# Fitting a nanobody to a MerR family regulator

The surface this nanobody covers is a set of helices flanked by loops on a MerR family transcriptional regulator from Desulfovibrionaceae, possibly a single domain of that protein. It combines a hydrophobic patch with many charged side chains.

Target sequence: MTPDITSARNLPSRSKLYSRRQLLEITGVGEVRLTEILELGWIDPIMAGNDEPLFLVRDVYRIGKLQRIATDFDVCLTGASIIVDLLDRIETLEKRVEELRRLL

Starting nanobody: QVQLQESGGGLVQAGGSLRLSCAASGRISDSYSLGWFRQAPGKEREFVAAILLFFNATNYADSVKGRFTISRDNAKNTVYLQMNSLKPEDTAVYYCAAEDYNADEYDAEYWGQGTQVTVSS

Modelled complex:
Amino acid sequence: MTPDITSARNLPSRSKLYSRRQLLEITGVGEVRLTEILELGWIDPIMAGNDEPLFLVRDVYRIGKLQRIATDFDVCLTGASIIVDLLDRIETLEKRVEELRRLL
Amino acid sequence: QVQLQESGGGLVQAGGSLRLSCAASGRISDSYSLGWFRQAPGKEREFVAAILLFFNATNYADSVKGRFTISRDNAKNTVYLQMNSLKPEDTAVYYCAAEDYNADEYDAEYWGQGTQVTVSS
């Protein structure tokens, strides 16, 4: 089931949405690789009214990190996606620990 | 957390140039996107330009491409927007913005107070 994301475009104008072309250009990911990444269901792009995928900056960063890990470690996309999620989680937890330490 | 302070706005004749500055205080990591948005009276805020730090990649709105250049001075923790060939349509309040893609909800976005740019014909 896909929610009507186009009607949720009261998304603040503060967010820049990236087209497929912009994403490929920024990340260096190829067309075939992007299709494979999207088939994982790991990224949930915003679908425009003409069925064109649009990506949040978070999507661009996560895809870029996945591409580097998959390439650098010669691991499958599923494995790379898990690694990206774990690395992002570690960073978040480290920020939280540092914040809590300042409060004590 | 990040605090942003814009400067460099003003009044300029069409065809002229201005350089906006945004001084950032606080920790900025590669997870940040730094950029500029603008809002003209009666219109919605729109994207102008950004640097995605992880990629060291810039991108621009079509309406400013070729005329505006975004850059960063890491030593001063400052982002610049060089605006050339200014048009009356560029008249707006320009906001510096920072977005951390890997932050908790409340720490994800930071905005400056805005600086007015007015381009007379």
């Amino acid at each position: 089931m896909t929610p009507d994301i186009t009607s949720a475009r009261n998304l603040p104008s503060r967010s820049k949405l990236y087209s497929r072309r912009q994403l490929l250009e920024i990340t260096g990911v190829g067309e075939v690789r992007l299709t494979e990444i999207l088939e994982l269901g790991w990224i949930d792009p915003i679908m425009a009214g003409n069925d064109e995928p649009l990506f949040l900056v978070r999507d661009v960063y996560r895809i870029g990190k996945l591409q580097r890990i998959a390439t650098d470690f010669d691991v499958c996309l599923t494995g790379a996606s898990i690694i990206v999620d774990l690395l992002d989680r570690i960073e978040t937890l480290e920020k939280r620990v540092e914040e809590l330490r300042r409060l004590l | 957390q990040v605090q942003l302070q814009e400067s460099g706005g003003g009044l300029v004749q069409a065809g002229g140039s201005l350089r906006l500055s945004c001084a950032a205080s606080g920790r900025i990591s590669d997870s940040y996107s730094l950029g500029w948005f603008r809002q003209a009276p009666g219109k919605e805020r729109e994207f102008v330009a950004a640097i995605l730090l992880f990629f060291n990649a810039t991108n621009y709105a079509d309406s400013v491409k070729g005329r505006f250049t975004i850059s960063r001075d890491n030593a001063k923790n400052t982002v610049y927007l060089q605006m050339n060939s200014l048009k009356p349509e560029d008249t707006a309040v320009y906001y510096c913005a920072a977005e951390d893609y890997n932050a908790d909800e409340y720490d994800a976005e930071y905005w400056g107070q805005g600086t007015q740019v007015t381009v007379s014909s």

All structures and binding effects here are computed estimates that await experimental testing. Numbering is sequential along each chain, with no antibody scheme applied. Each variant carries replacements in the nanobody and is compared with the reference, the best design so far.

## 1. CDR2 and CDR3 together

Do L53F, Y101H and N102E improve predicted binding? No, it declines sharply, and the pose shifts. Phe53 loses the backbone hydrogen bond to target Tyr61, and His101 lacks the tyrosine's bonds to target Arg58, Lys65 and Asp88. Glu102 gains a salt bridge with target Lys65 but sits near the acidic Asp88 and Glu91. Any of these replacements could contribute.

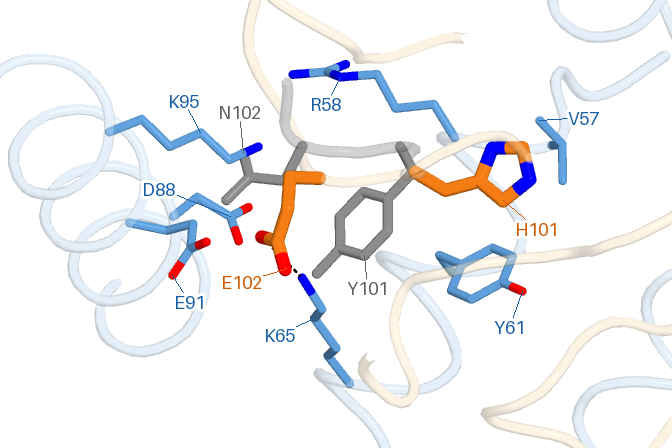
Y101H and N102E near target Tyr61, Lys65, Asp88 and Glu91, with old side chains gray, new ones orange and target residues blue. In every panel, a dashed line is a polar contact in that particular model; the description keeps to bonds found in a majority of the models.

## 2. CDR1 and CDR2 together

Is there a predicted binding penalty from S31E, L52F and F54I? Yes, a clear one. Phe52 adds target Val60 to the leucine's contacts, but Ile54 loses the phenylalanine's packing on target Lys65, and Glu31 approaches the like-charged target Glu91. Some CDR3 hydrogen bonds also disappear, so the cause is uncertain.

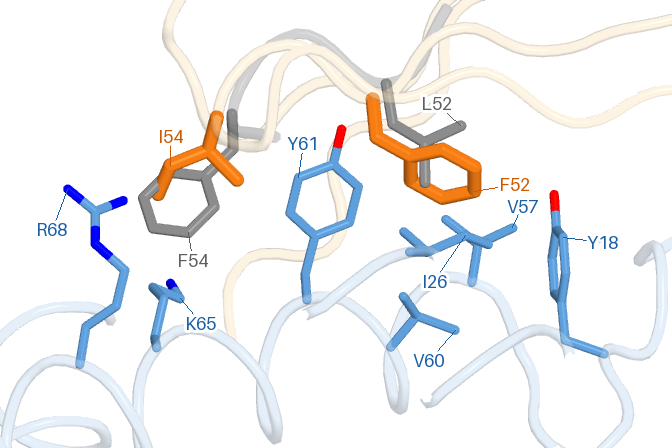
L52F and F54I beside target Ile26, Val60, Tyr61, Lys65 and Arg68.

## 3. Position 53 in CDR2

Which is expected to bind more tightly, the L53N variant or the reference? The reference, by a wide margin. Asn53 keeps the backbone hydrogen bond to target Tyr61, and only binder Ala57's packing on target Ile26 is lost. The contacts do not explain so large a drop.

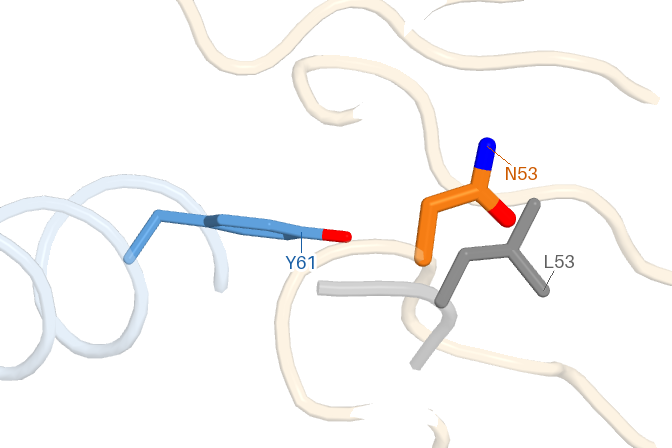
L53N beside target Tyr61.

## 4. Position 31 in CDR1

Does S31F improve modelled binding? No, it falls steeply. The serine only grazes the target, whereas Phe31 presses against target Tyr61 and Lys65. The pose shifts, and binder Phe37, Phe47 and Leu52 lose contact with target Arg14, Lys16 and Tyr18, respectively. The ring may be too bulky for the original arrangement.

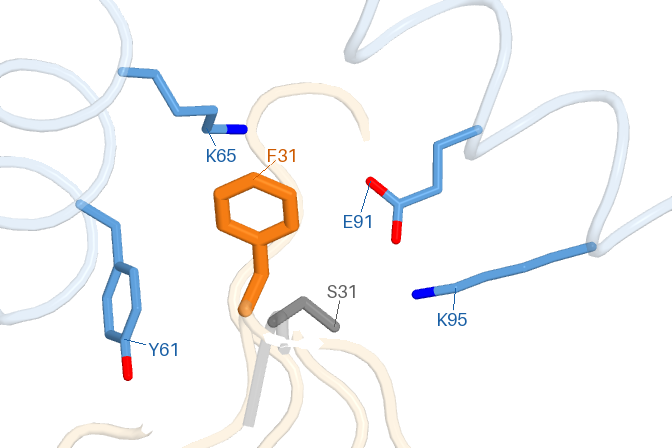
S31F among target Tyr61, Lys65, Glu91 and Lys95.

## 5. Position 55 in CDR2

Does F55A carry a predicted binding penalty? Yes, a large one. Phe55 lies against target Ile26, Thr27, Val60, Tyr61 and Gly64, while alanine scarcely reaches Ile26, and the nanobody adopts a different pose. The ring probably anchors CDR2 by filling this largely hydrophobic patch.

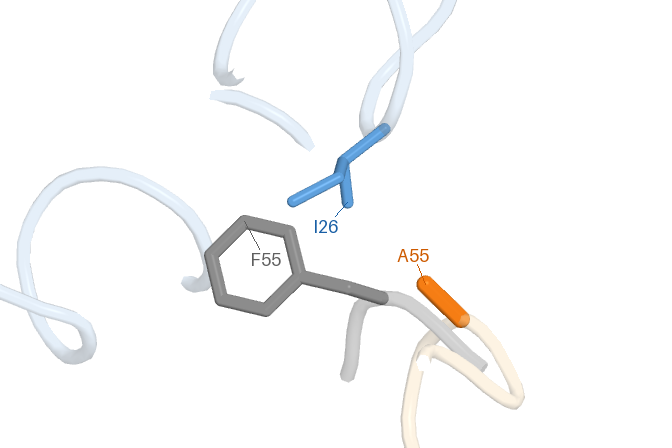
F55A near target Ile26, with the old binder laid onto the new pose.

## 6. CDR2 and CDR3 together

Which has the stronger computed binding, the reference or a variant with L52M, F55S and N102S? The reference, by far. The variant has no reliable pose from which to read contacts. Removing the Phe55 ring is a plausible cause, given F55A, but the other replacements may contribute.

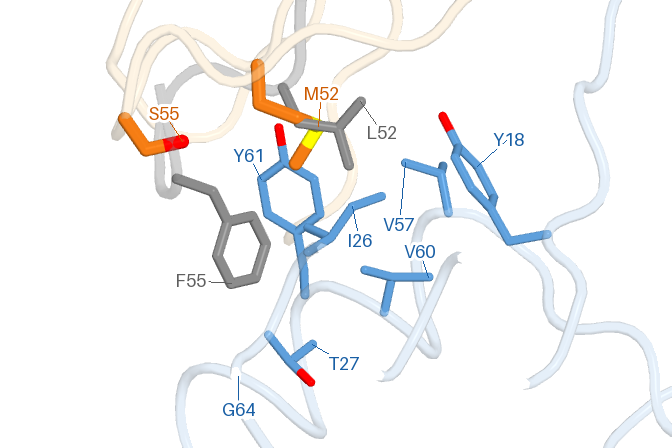
L52M and F55S, laid onto the earlier design's pose, near target Tyr18, Ile26, Val60 and Tyr61.

## 7. Position 101 in CDR3

Is binding predicted to improve with Y101I? No, it declines. Isoleucine packs against target Val57, Arg58 and Tyr61, but the tyrosine's hydrogen bonds to Arg58, Lys65 and Asp88 vanish, and the pose shifts. Those bonds may help position the loop when the rest of it is unchanged.

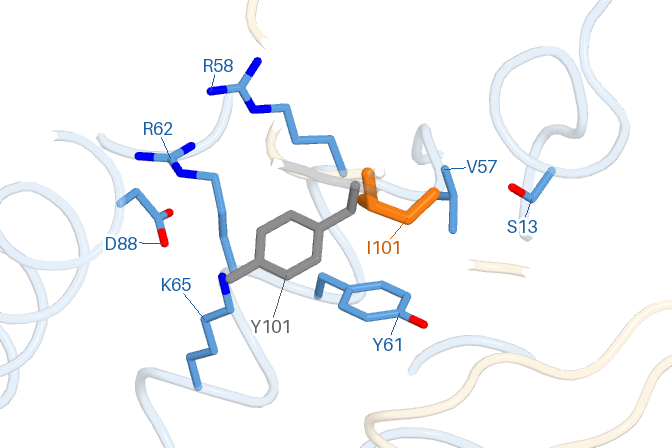
Y101I among target Val57, Arg58, Tyr61, Lys65 and Asp88.

## 8. CDR1 and CDR3 together

Is any binding penalty expected from D30S, S31E and D104E? Yes, binding is modelled as weaker. Position 30 still only brushes target Tyr61. Glu31 and Glu104 gain salt bridges with target Lys65 and Arg89, respectively, but Glu31 also crowds target Asp88 and Glu91. That repulsion, or the binder framework's lost packing on target Arg14, may outweigh the gains.

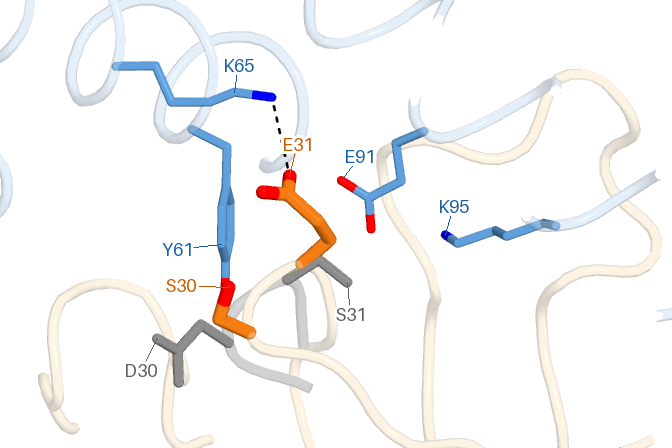
S31E and D30S near target Tyr61, Lys65, Glu91 and Lys95.

## 9. Position 100 in CDR3

Between the D100T variant and the reference, which is predicted to bind more tightly? The reference. Asp100 forms a salt bridge with target Lys95, which neutral threonine cannot reproduce. The pose shifts, leaving Thr100 in faint contact with target Arg14. The charge pair probably helps hold CDR3 in place.

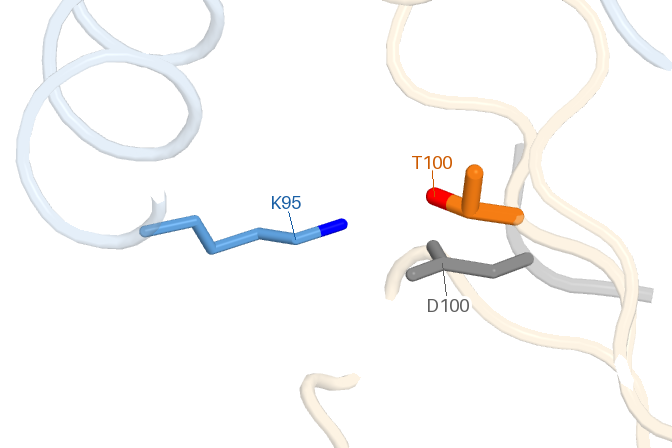
The D100T replacement and target Lys95.

## 10. Neighbors in CDR3

Do E99R and D100S improve computed binding? No, it drops substantially. Arg99 trades the glutamate's packing on target Val57 for Leu11 and Arg14, bringing positive charges together. Ser100 loses the salt bridge to target Lys95, and the pose shifts. Both charge changes could matter.

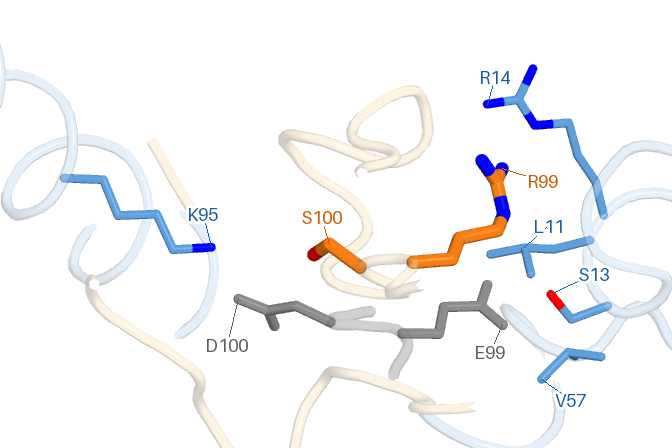
E99R and D100S with target Leu11, Arg14, Val57 and Lys95.

## 11. Position 54 in CDR2

Is there a predicted binding penalty from F54Y? None; it brings a gain. Tyrosine keeps the ring's packing against target Tyr61 and Lys65 and forms a hydrogen bond with Arg68, which phenylalanine only rests against. The added hydroxyl probably suits this polar edge of the patch. This variant becomes the reference.

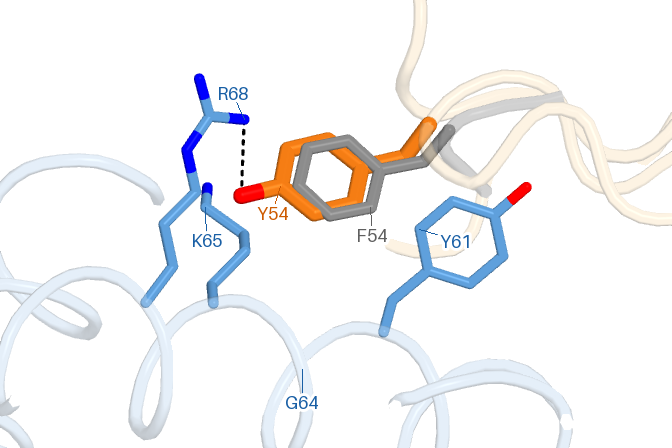
F54Y beside target Tyr61, Gly64, Lys65 and Arg68.

## 12. Position 102 in CDR3

Which is expected to bind more tightly, the N102S variant or the reference? The reference, by a large margin. Asn102 packs on target Asp88 and hydrogen-bonds with its backbone, Glu91 and Thr92. Serine makes only glancing contacts, and the pose shifts. It may be too short to fill the space against this helix.

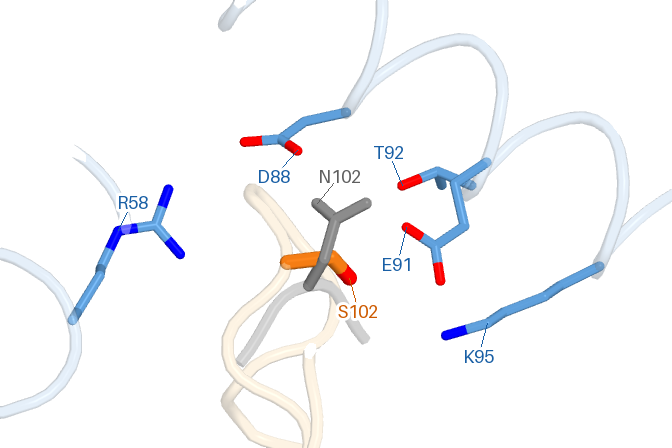
N102S near target Asp88, Glu91, Thr92 and Lys95.

## 13. All three CDRs

Do R27D, Y54N and D104E improve predicted binding? No, it is far weaker, and no dependable pose emerges. Binder Arg27 and Asp104 have little or no target contact in the reference, so losing the Tyr54 ring is the likeliest cause, though this variant does not isolate it.

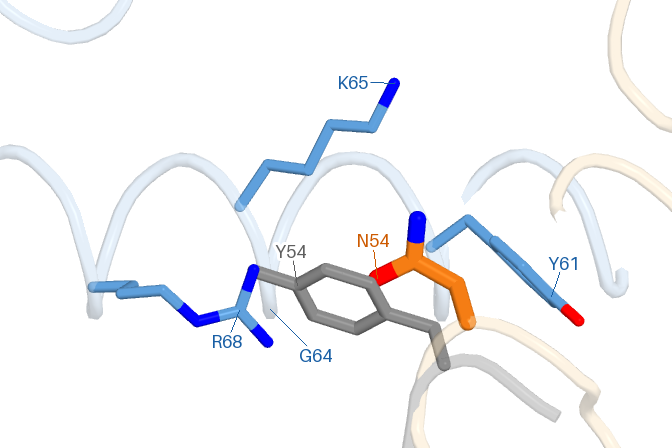
Y54N with target Tyr61, Gly64, Lys65 and Arg68.

## 14. CDR2 and CDR3 together

Do Y54F, F55A and N102I bring a modelled binding penalty? Yes, a heavy one. In a shifted pose, Phe54 loses the bond to target Arg68 and settles on Ile26, Val60 and Tyr61, the patch Ala55 largely vacates. Ile102 packs on target Tyr61, Asp88 and Glu91 with fewer hydrogen bonds than asparagine. Since F55A alone is costly, isoleucine's own effect remains unclear.

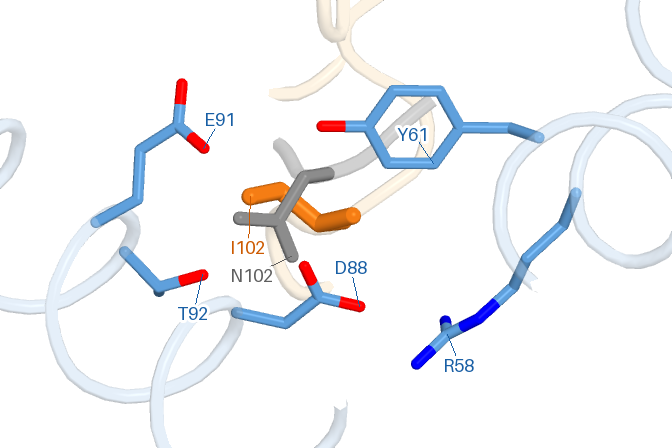
N102I among target Tyr61, Asp88, Glu91 and Thr92.

## 15. Neighbors in CDR3

Which has the tighter predicted binding, the reference or a variant with Y101S and N102L? The variant, which becomes the reference. Ser101 retains only the packing on target Tyr61, and Leu102 rests against target Asp88 and Glu91. Both lose their predecessors' hydrogen bonds, so the contacts do not readily explain the gain. Perhaps the smaller neighbor lets leucine fit well, but neither replacement is tested alone.

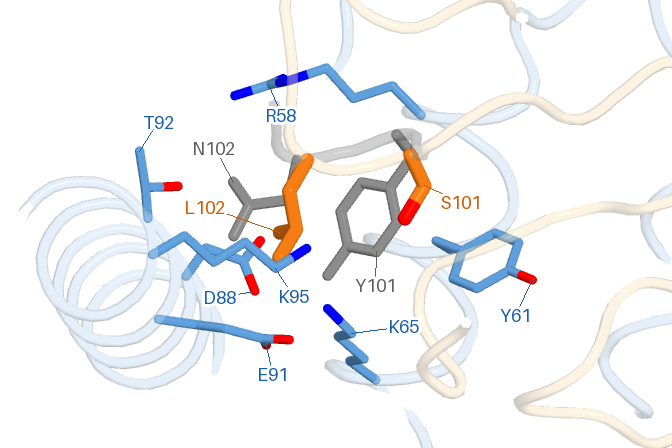
N102L and Y101S near target Tyr61, Asp88, Glu91 and Lys95.

## 16. Farther along CDR3

Do D104Y, E105S and D107E improve predicted binding? Yes, and all three are kept. None of the original residues touches the target consistently. Now Tyr104 packs on target Leu56 and Arg58, Ser105 grazes target Ser15 and Leu56, and the longer Glu107 forms a salt bridge with target Arg14. The broader interface probably helps, although the credit cannot be divided.

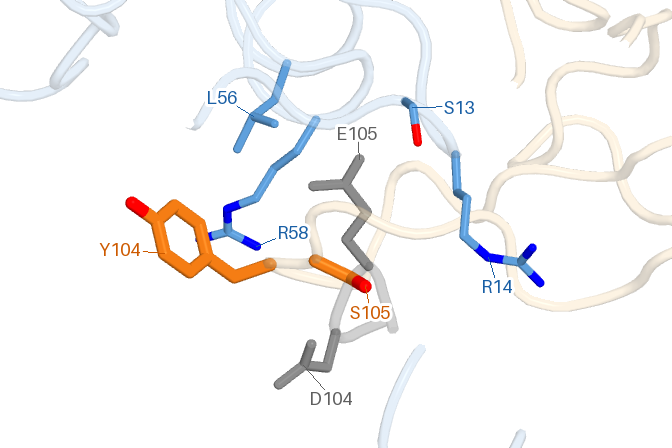
D104Y and E105S near target Ser13, Arg14, Leu56 and Arg58.

## The resulting design

The best design carries F54Y, Y101S, N102L, D104Y, E105S and D107E. It is predicted to bind far better than the starting nanobody, with a confidently modelled interface.

Final nanobody: QVQLQESGGGLVQAGGSLRLSCAASGRISDSYSLGWFRQAPGKEREFVAAILLYFNATNYADSVKGRFTISRDNAKNTVYLQMNSLKPEDTAVYYCAAEDSLAYSYEAEYWGQGTQVTVSS

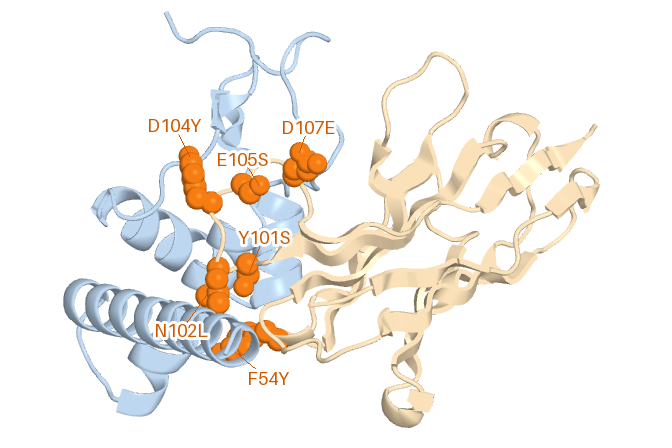
The final complex, with the target pale blue, the binder pale orange and side chains that differ from the start as orange spheres.

## What this target wants

The predictions favor a CDR2 built around target Tyr61. Binder Phe55 supplies a large hydrophobic ring beside target Ile26 and Val60, Leu52 packs nearby, and Tyr54 combines aromatic packing with a hydrogen bond to target Arg68. Leucine is preferred to asparagine at binder position 53, for unclear reasons.

In CDR3, they favor Asp100 opposite target Lys95 and the pairing of small Ser101 with Leu102 against target Asp88 and Glu91. As a group, aromatic Tyr104, small Ser105 and acidic Glu107 extend coverage toward target Leu56, Arg58 and Arg14, complementing the framework's Phe37, Phe47 and Trp111 on the target's Arg14 to Lys16 loop.

The predictions discourage a bulky ring at binder position 31, shrinking Phe55, neutralizing Asp100, and introducing Ile101 or Ser102 alone. Acidic side chains near target Asp88 and Glu91, or arginine near target Arg14, also look unfavorable, though that evidence comes only from combined replacements.